# Side-chain swaps in a minibinder against an Lrp/AsnC family regulator

The starting design was an 87-residue minibinder with three helices, modelled against an Lrp/AsnC family transcriptional regulator from Actinomycetota. All structures and binding effects described here were computed estimates, and only experiments could confirm them.

Target sequence, possibly a single domain of the protein: MDTIDRKILRALLEDGRQTNARLAERVGLSPSATLERVRRLERNGSIRGYRAVIDPEAVGYGVQALVGIRLRTHVAAGIQPFERAVQEVEGIVSCYHVTGPFDYVLHVVARDLADLRDLNNNQIAALPSMGRLESLLVLSEIKTGPVWPLQE

Starting binder: SNAFAELGLKRAVYVPFGPGRSGEEELRDLREFARSIRAVLREAQRELAAAGGRSPALRKLIRRLRRYLRQIRRTAEDVREEMRRAQ

Folding the sequences together gives this model.
């Protein structure tokens, strides 16, 4: 990862929709040299993809919550089915394996509180090896992203 | 109580949904949830007044908190109806 690659990544974090020609101007390379570097960054996994950043309320999700999960068992045979089943629950947008009082923290979305009640009581509670769950309501999003810090 | 409350997160608003609750326990927990939402709402209203009414973010939060209070009342009615059908 050289200085030019870092400039490319910084520029794409600011505007992922800019043209290759504009990107090339910003980083001081020809368009062909810029495109090759972008394709290499994509191939080597430095760029994992491009996605729109969407307001969940605009698409009908009026509730967000962070859900702490404590499994009943910590043996591998109980953990892997849980992690696979999480992938199938549409209202779970992120799942992190963590340390501390919980085994996992989920970020979930729901249309309203009745929908969140159904998600927690009937869908998340039915996941393999489920023990306890505790939920925090997200009151507002103060800083979102992620926008990874990049040194020059 | 839950693990977040035990860690002393006083501003946290705990959602009382999860397995293993009786209808009576759920109604009690919904009352506490509503109390927590009202406390945050009062604080947000005080902050908006201190800002001279000039905070789109606080206004959006206040509207959302009022919406949640209405939804809590409806959810409590759903729980009461479920309890009646179980008798």
């Amino acid at each position: 990862m050289d200085t030019i690659d870092r400039k490319i990544l910084r520029a794409l974090l600011e505007d992922g929709r800019q043209t290759n020609a504009r990107l090339a101007e910003r980083v001081g390379l020809s368009p062909s040299a810029t495109l090759e570097r972008v394709r290499r960054l994509e191939r080597n996994g430095s760029i994992r993809g491009y996605r729109a950043v969407i307001d969940p309320e605009a698409v009908g999700y009026g509730v967000q919550a962070l859900v702490g999960i404590r499994l009943r068992t910590h043996v591998a045979a109980g953990i892997q089915p849980f992690e696979r089943a999480v992938q199938e629950v549409e209202g779970i947008v992120s799942c992190y394996h963590v340390t501390g009082p919980f085994d996992y923290v989920l970020h979930v979305v729901a249309r309203d509180l009745a929908d969140l009640r159904d998600l927690n009581n009937n869908q998340i509670a039915a996941l393999p090896s489920m023990g306890r769950l505790e939920s925090l309501l997200v009151l507002s999003e103060i800083k979102t992203g992620p926008v990874w810090p990049l040194q020059e | 109580s839950n693990a977040f409350a035990e860690l002393g997160l006083k501003r946290a608003v705990y959602v009382p949904f999860g397995p293993g609750r009786s209808g009576e326990e759920e109604l009690r927990d919904l009352r506490e949830f509503a109390r927590s939402i009202r406390a945050v709402l009062r604080e947000a209203q005080r902050e908006l007044a201190a800002a001279g009414g000039r905070s789109p973010a606080l206004r959006k939060l206040i509207r959302r908190l009022r919406r949640y209070l209405r939804q809590i009342r409806r959810t409590a009615e759903d729980v009461r109806e479920e309890m009646r059908r179980a008798q």

The binder's first loop lay along a target strand, with Val13 and Val15 forming backbone hydrogen bonds to the target's Leu137 and Ser135. Further along that loop, Phe17 rested against the target helix carrying Leu113 and Arg117. The binder's first helix met target Phe102 and Glu134, while its other helices covered target Leu113, Leu137 and Leu139 and formed salt bridges with target Glu57 and Arg117.

Each step applied one or more swaps to the parent sequence, meaning the best binder found up to that point.

## Step 1: Arg64His

When Arg64His was introduced, the predicted verdict for binding was essentially no change. In the binder's third helix, Arg64 had formed a salt bridge with target Glu57 and a hydrogen bond to the backbone of target Leu139. Histidine made only a hydrogen bond to Glu57, and binder Arg67 lost its own bridge to that residue. These particular charge pairs therefore seemed dispensable. The swap was not kept.

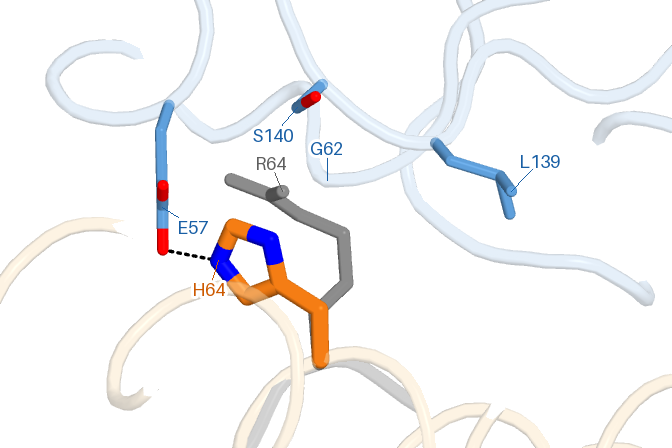
Arg64His, with the old side chain in gray, the new one in orange, and target Glu57, Gly62, Leu139 and Ser140 in blue. Each close-up shows one of several predicted models, with close polar atoms joined by dashes; only those that persist from model to model count as bonds in the text.

## Step 2: Phe17Gln

Once Phe17Gln was introduced, the design became a far weaker binder in the prediction. The loop phenylalanine had nestled against target Leu113, Leu116, Arg117 and Asn120. With glutamine, the binder could not be placed reliably, plausibly because a polar amide was a poor substitute for a ring lying over leucines. Phe17 stayed.

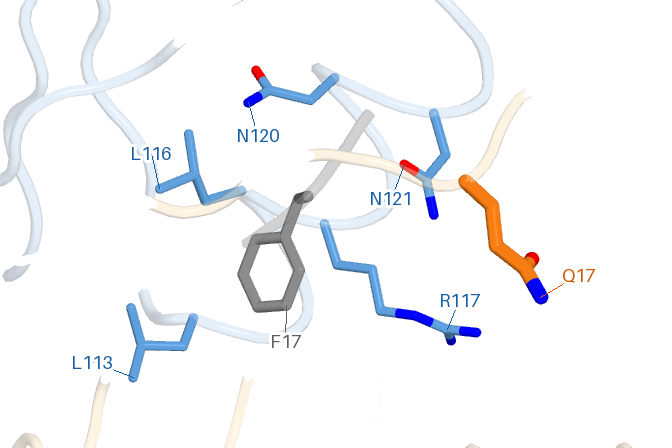
Phe17Gln laid onto the earlier design's pose, beside target Leu113, Leu116, Arg117 and Asn120.

## Step 3: Phe17Leu

In the case of Phe17Leu, predicted binding suffered. Leucine still reached target Arg117 and Asn120, but the contacts with Leu113 and Leu116 disappeared, as did the backbone hydrogen bond to Asn120. The penalty was smaller than for glutamine, suggesting that hydrophobicity met part of the site's needs and the ring's size and shape met the rest. The parent sequence was retained.

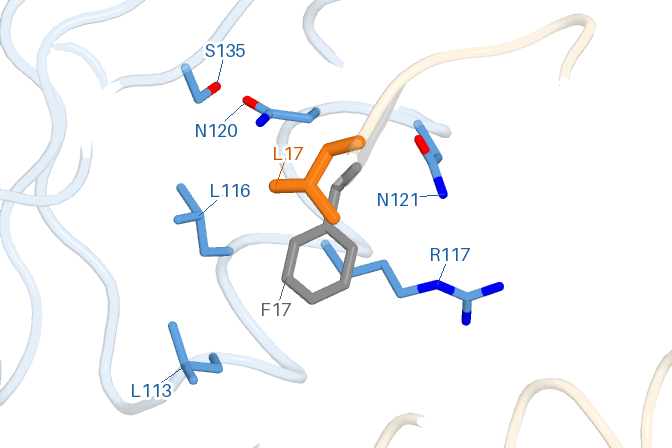
Phe17Leu among target Leu113, Leu116, Arg117 and Asn120.

## Step 4: Phe4Ala

After Phe4Ala, computed binding to the target appeared unchanged. Phe4, in the binder's first helix, had leaned on target Phe102, Glu134 and Leu136, whereas alanine made no lasting contact. Since the ring could be removed at so little cost, it had probably contributed little. The swap was not carried forward.

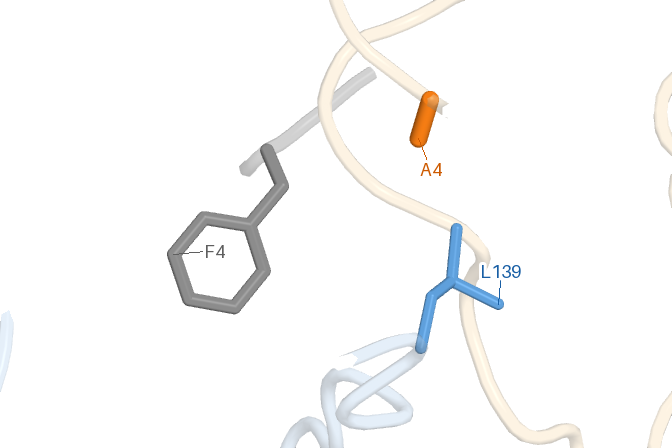
Phe4Ala, with the old binder laid onto the new pose and target Leu139 drawn.

## Step 5: Val79Asp

With Val79Asp, the binder's predicted affinity for the target fell. This third-helix valine had only grazed target Arg117, and aspartate formed a salt bridge with it. However, binder Glu82 lost its bridge to Arg117, binder Glu26 no longer lay against that arginine, and binder Phe17 lost its packing with target Asn120. The new charge pair may have cost more in existing interactions than it supplied, and it was dropped.

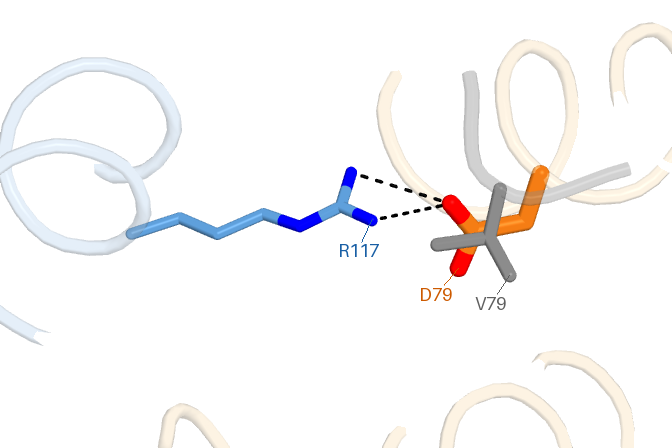
Val79Asp beside target Arg117.

## Step 6: Leu61Val/Gln71Phe

With Leu61Val/Gln71Phe included, the binder was expected to underperform the parent sequence by a wide margin. Both positions lay in the third helix, where Leu61 had touched target Leu139, and Gln71 had met target Asp112 and Leu113, hydrogen-bonding to the latter's backbone. The variant had no dependable bound arrangement. Valine's shorter reach or phenylalanine's bulk and lack of a polar group could have been responsible. Neither swap was kept.

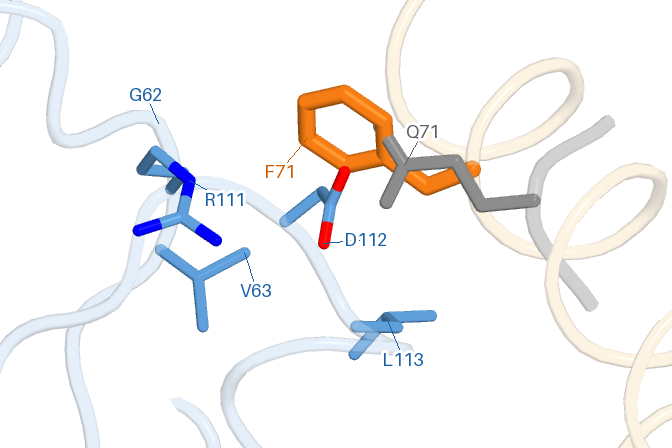
Gln71Phe near target Val63, Asp112 and Leu113.

## Step 7: Ala3Tyr/Val79Gln

When Ala3Tyr/Val79Gln was introduced, the computed verdict for binding was impairment. In the first helix, tyrosine kept alanine's contact with target Phe102 and rested on target Glu134, but the backbone hydrogen bond to Glu134 was gone. Binder Gln79 gained a hydrogen bond to target Arg117. A new polar contact at position 79 had again accompanied a setback, although either swap might have caused it. Both were discarded.

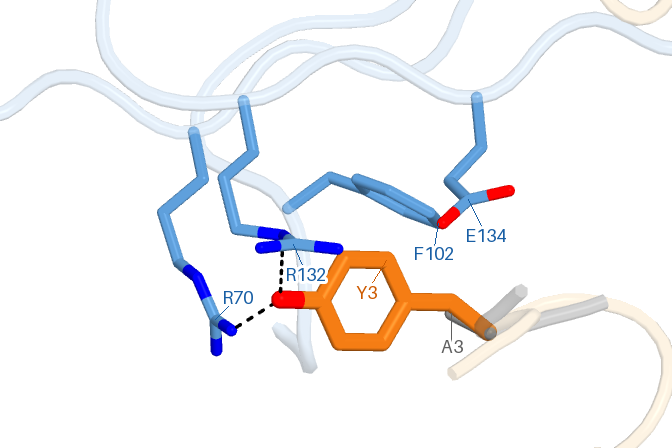
Ala3Tyr with target Arg70, Phe102, Arg132 and Glu134.

## Step 8: Val79Arg

Once Val79Arg was in place, the design was predicted to be a weaker binder. The swap put a positive charge near target Arg117, where valine had been neutral. Repulsion may have contributed, but the acidic and neutral polar replacements had also fared worse, so charge alone could not explain the pattern. A compact nonpolar residue perhaps disturbed the arginine's surroundings least. Val79 remained.

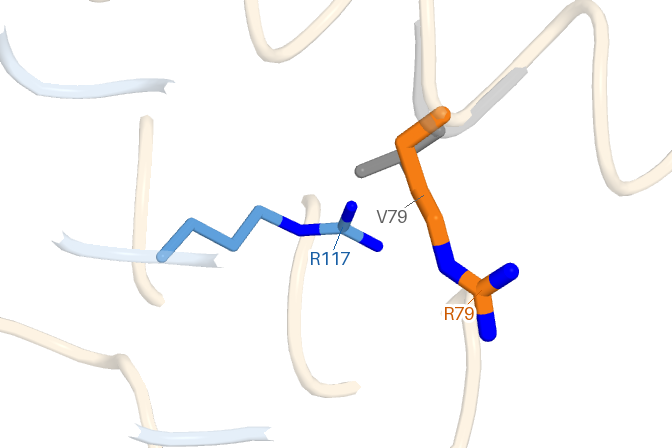
Val79Arg beside target Arg117.

## Step 9: Lys60Trp

As for Lys60Trp, modelled binding suffered greatly. Lys60, in the binder's third helix, had paired with target Glu57, and the tryptophan variant yielded no trustworthy complex. Because other bridges to Glu57 had been lost harmlessly in step 1, either this one mattered more or the bulky indole was itself disruptive. The lysine was kept.

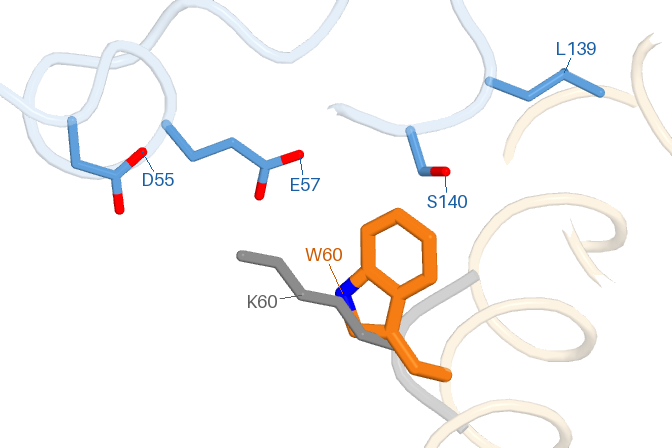
Lys60Trp near target Asp55, Glu57, Leu139 and Ser140.

## Step 10: Phe4Tyr/Arg64Asn

After Phe4Tyr/Arg64Asn, predicted binding looked about the same. Tyrosine held none of phenylalanine's contacts steadily, and asparagine merely brushed target Glu57. Binder Arg67 exchanged its bridge to Glu57 for a hydrogen bond to the backbone of target Gly62. The result agreed with the tolerance seen earlier at both swapped positions, and the starting design remained the parent sequence.

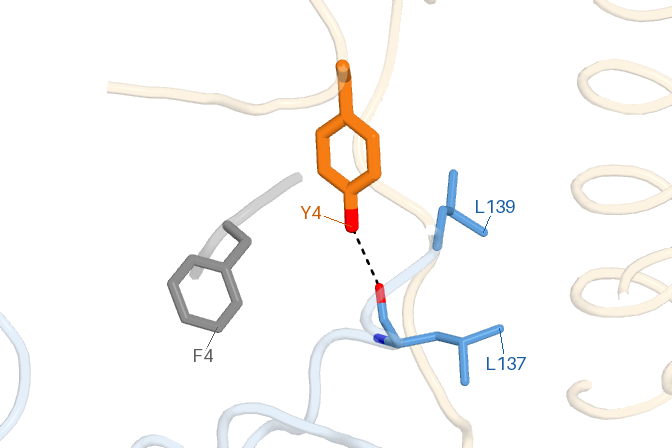
Phe4Tyr, with the old binder laid onto the new pose and target Leu137 and Leu139 drawn.

## Step 11: Ala3Gly/Phe4Trp

With Ala3Gly/Phe4Trp, the binder's computed affinity rose. Tryptophan retained the contacts with target Phe102, Glu134 and Leu136 and extended to the target's strand residues Leu66, Val67, Gly68 and Val105. It also hydrogen-bonded to the backbone of Glu134, which a phenylalanine side chain could not do. Glycine gave up alanine's contact with Phe102 but preserved the backbone hydrogen bond to Glu134.

The indole seemed to fill a largely nonpolar patch that smaller residues had left underused, though its effect was not separated from glycine's. Both swaps entered the parent sequence.

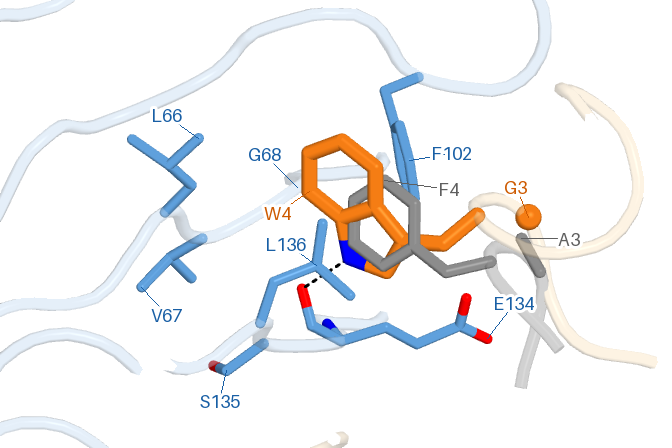
Ala3Gly/Phe4Trp with target Leu66, Val67, Gly68, Phe102, Glu134 and Leu136.

## Step 12: Thr75Val

With Thr75Val included, the design was expected to outbind the parent sequence. The third-helix threonine had only skimmed target Leu113, Ala114 and Arg117, while valine settled against Leu113 and Ala114. Replacing a hydroxyl with a methyl group barely altered the size, so the gain probably came from a better match to this nonpolar surface. Val75 was carried forward.

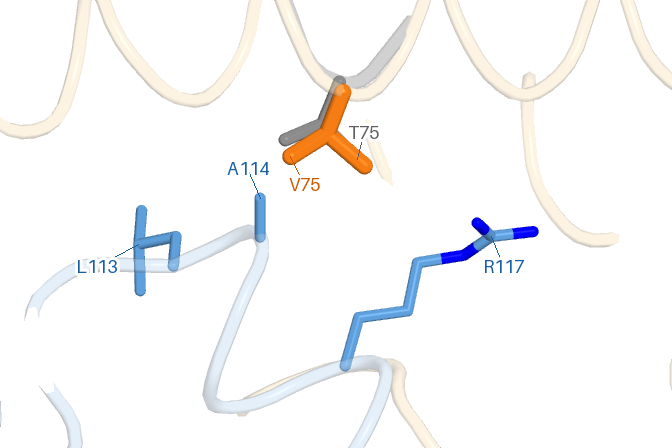
Thr75Val beside target Leu113, Ala114 and Arg117.

## Step 13: Asn2Ser/Glu6Ala/Gly18Ile

When Asn2Ser/Glu6Ala/Gly18Ile was introduced, the predicted verdict for binding was improvement. Near the binder's N-terminus, serine turned a glancing contact with target Glu134 into a hydrogen bond. In the first helix, alanine lost glutamate's faint contact with target Pro101. In the loop, isoleucine gave up glycine's backbone hydrogen bond to target Asn121 and only brushed Asn121 and Leu133. These mixed changes did not clearly explain the gain. All three swaps joined the parent sequence.

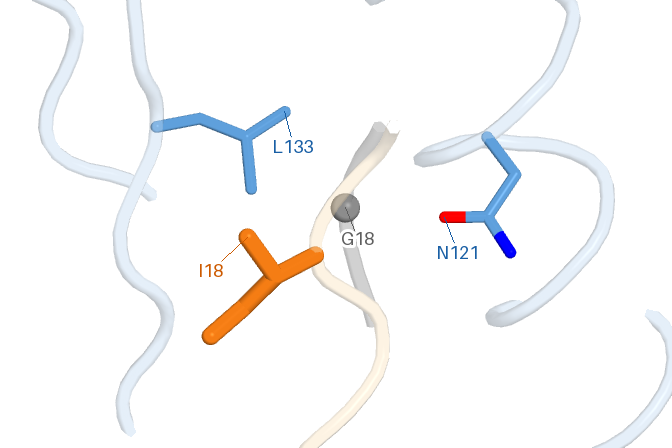
Gly18Ile near target Asn121 and Leu133.

## Step 14: Ile18Thr/Glu26Pro/Gln71Thr

Once Ile18Thr/Glu26Pro/Gln71Thr was introduced, the design became a much weaker binder in the model. Binder position 18 stayed marginal, but proline removed Glu26's packing and salt bridge with target Arg117 and may have distorted the second helix. Binder Thr71 still met target Asp112 but lost both packing and hydrogen bonding with target Leu113.

Farther away, binder Ser2 and Gly3 lost their hydrogen bonds to target Glu134, which binder Tyr14 now touched, and binder Trp4 parted from target Leu66. No single swap could be blamed, and none was kept.

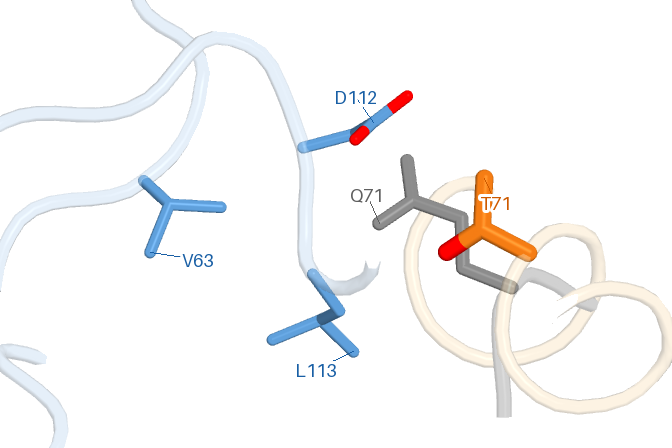
Gln71Thr with target Val63, Asp112 and Leu113.

## Step 15: Val13Trp

In the case of Val13Trp, computed binding suffered. Tryptophan still touched target Leu139 but lost valine's packing and backbone pairing with target Leu137. Binder Ser2 and Gly3 again let go of target Glu134, and binder Trp4 of target Leu66. A small β-branched residue, well suited to an extended backbone, may have helped align both the loop and the first helix. Val13 stayed.

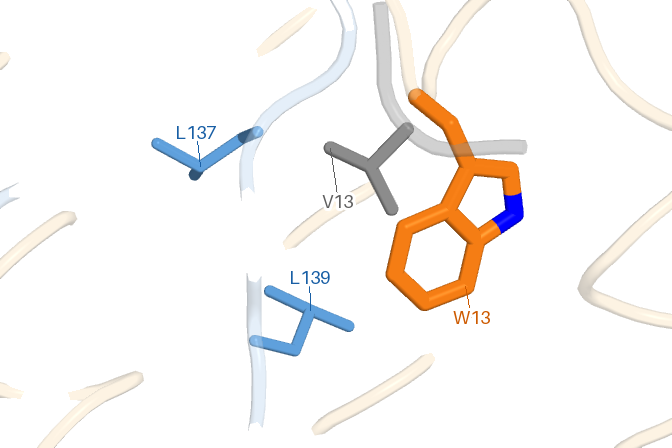
Val13Trp beside target Leu137 and Leu139.

## Step 16: Phe17Lys/Arg64Tyr/Arg67Lys

After Phe17Lys/Arg64Tyr/Arg67Lys, predicted binding was sharply reduced. The swaps replaced the ring that had covered target Leu113 and Leu116 and the arginines that had bridged to target Glu57, and no reliable placement emerged. Earlier steps made the charged residue at binder position 17 the likeliest cause, although this step could not isolate it. The parent sequence stood.

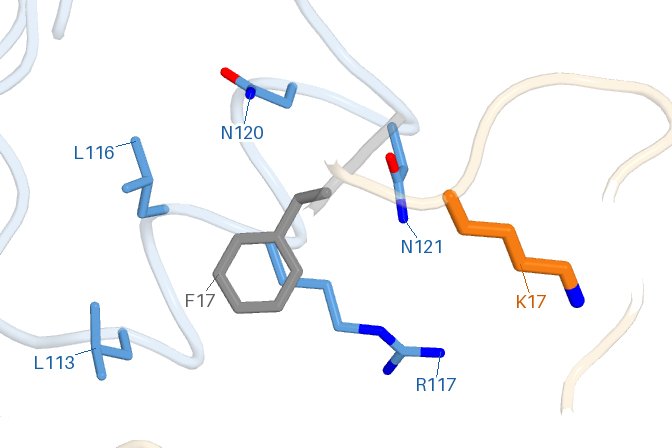
Phe17Lys laid onto the earlier design's pose, beside target Leu113, Leu116, Arg117 and Asn120.

## Step 17: Glu26Lys/Arg67Glu/Ile72Glu

With Glu26Lys/Arg67Glu/Ile72Glu, the modelled affinity fell. Binder Lys26 put a like charge beside target Arg117 where a salt bridge had been, and binder Glu67 lost arginine's pairing with target Glu57. Binder Glu72 grazed target Leu113, as isoleucine had in the parent sequence. A hydrogen bond to target Glu134 shifted from binder Ser2 to Ser1, and binder Phe17 lost its packing with target Asn120. The charge reversals offered a plausible explanation, and the set was rejected.

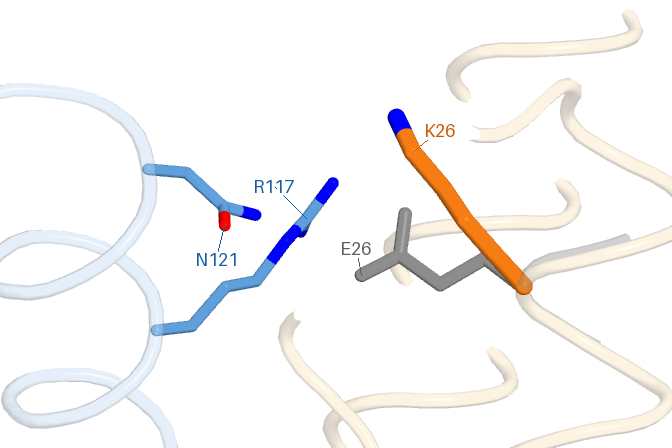
Glu26Lys near target Arg117 and Asn121.

## The final design

The best design came from step 13 and carried Asn2Ser/Ala3Gly/Phe4Trp/Glu6Ala/Gly18Ile/Thr75Val. It was predicted to bind far better than the starting design, and its interface was modelled with confidence.

Final binder: SSGWAALGLKRAVYVPFIPGRSGEEELRDLREFARSIRAVLREAQRELAAAGGRSPALRKLIRRLRRYLRQIRRVAEDVREEMRRAQ

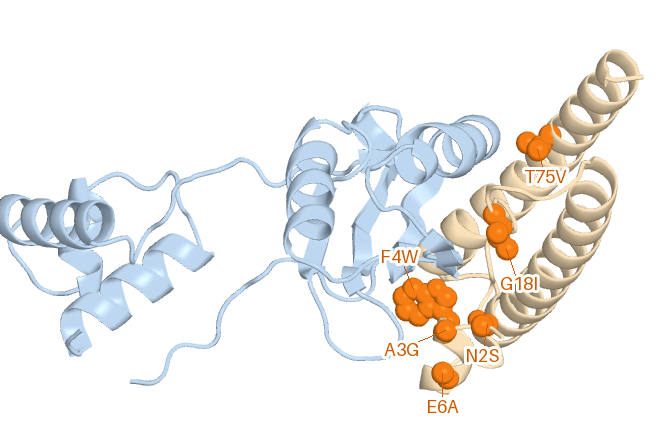
The final complex, with the target in pale blue, the binder in pale orange, and side chains that differ from the start as orange spheres.

## What this target wanted from a binder

The predictions favored a binder loop paired with the target strand at Ser135 and Leu137, with a compact valine at binder position 13 and an aromatic ring at 17. On either side, they favored tryptophan at binder position 4, introduced together with Gly3, over the target's Leu66 and Phe102 patch, and valine at binder position 75 against target Leu113 and Ala114. Binder Val15, Phe33 and Tyr68 also covered the target's leucines, but were never varied.

Around this nonpolar center, the preferred designs kept binder Lys60 opposite target Glu57, acidic binder Glu26 and Glu82 opposite target Arg117, and binder Gln71 hydrogen-bonded to the target backbone. Binder position 64 tolerated histidine or asparagine.

The predictions argued against a smaller or polar residue at binder position 17, tryptophan at 13 or 60, and either charge at 79. Less directly, combined swaps counted against proline or lysine at 26 and against replacing Gln71. They favored a new contact mainly when it left the surrounding interactions intact.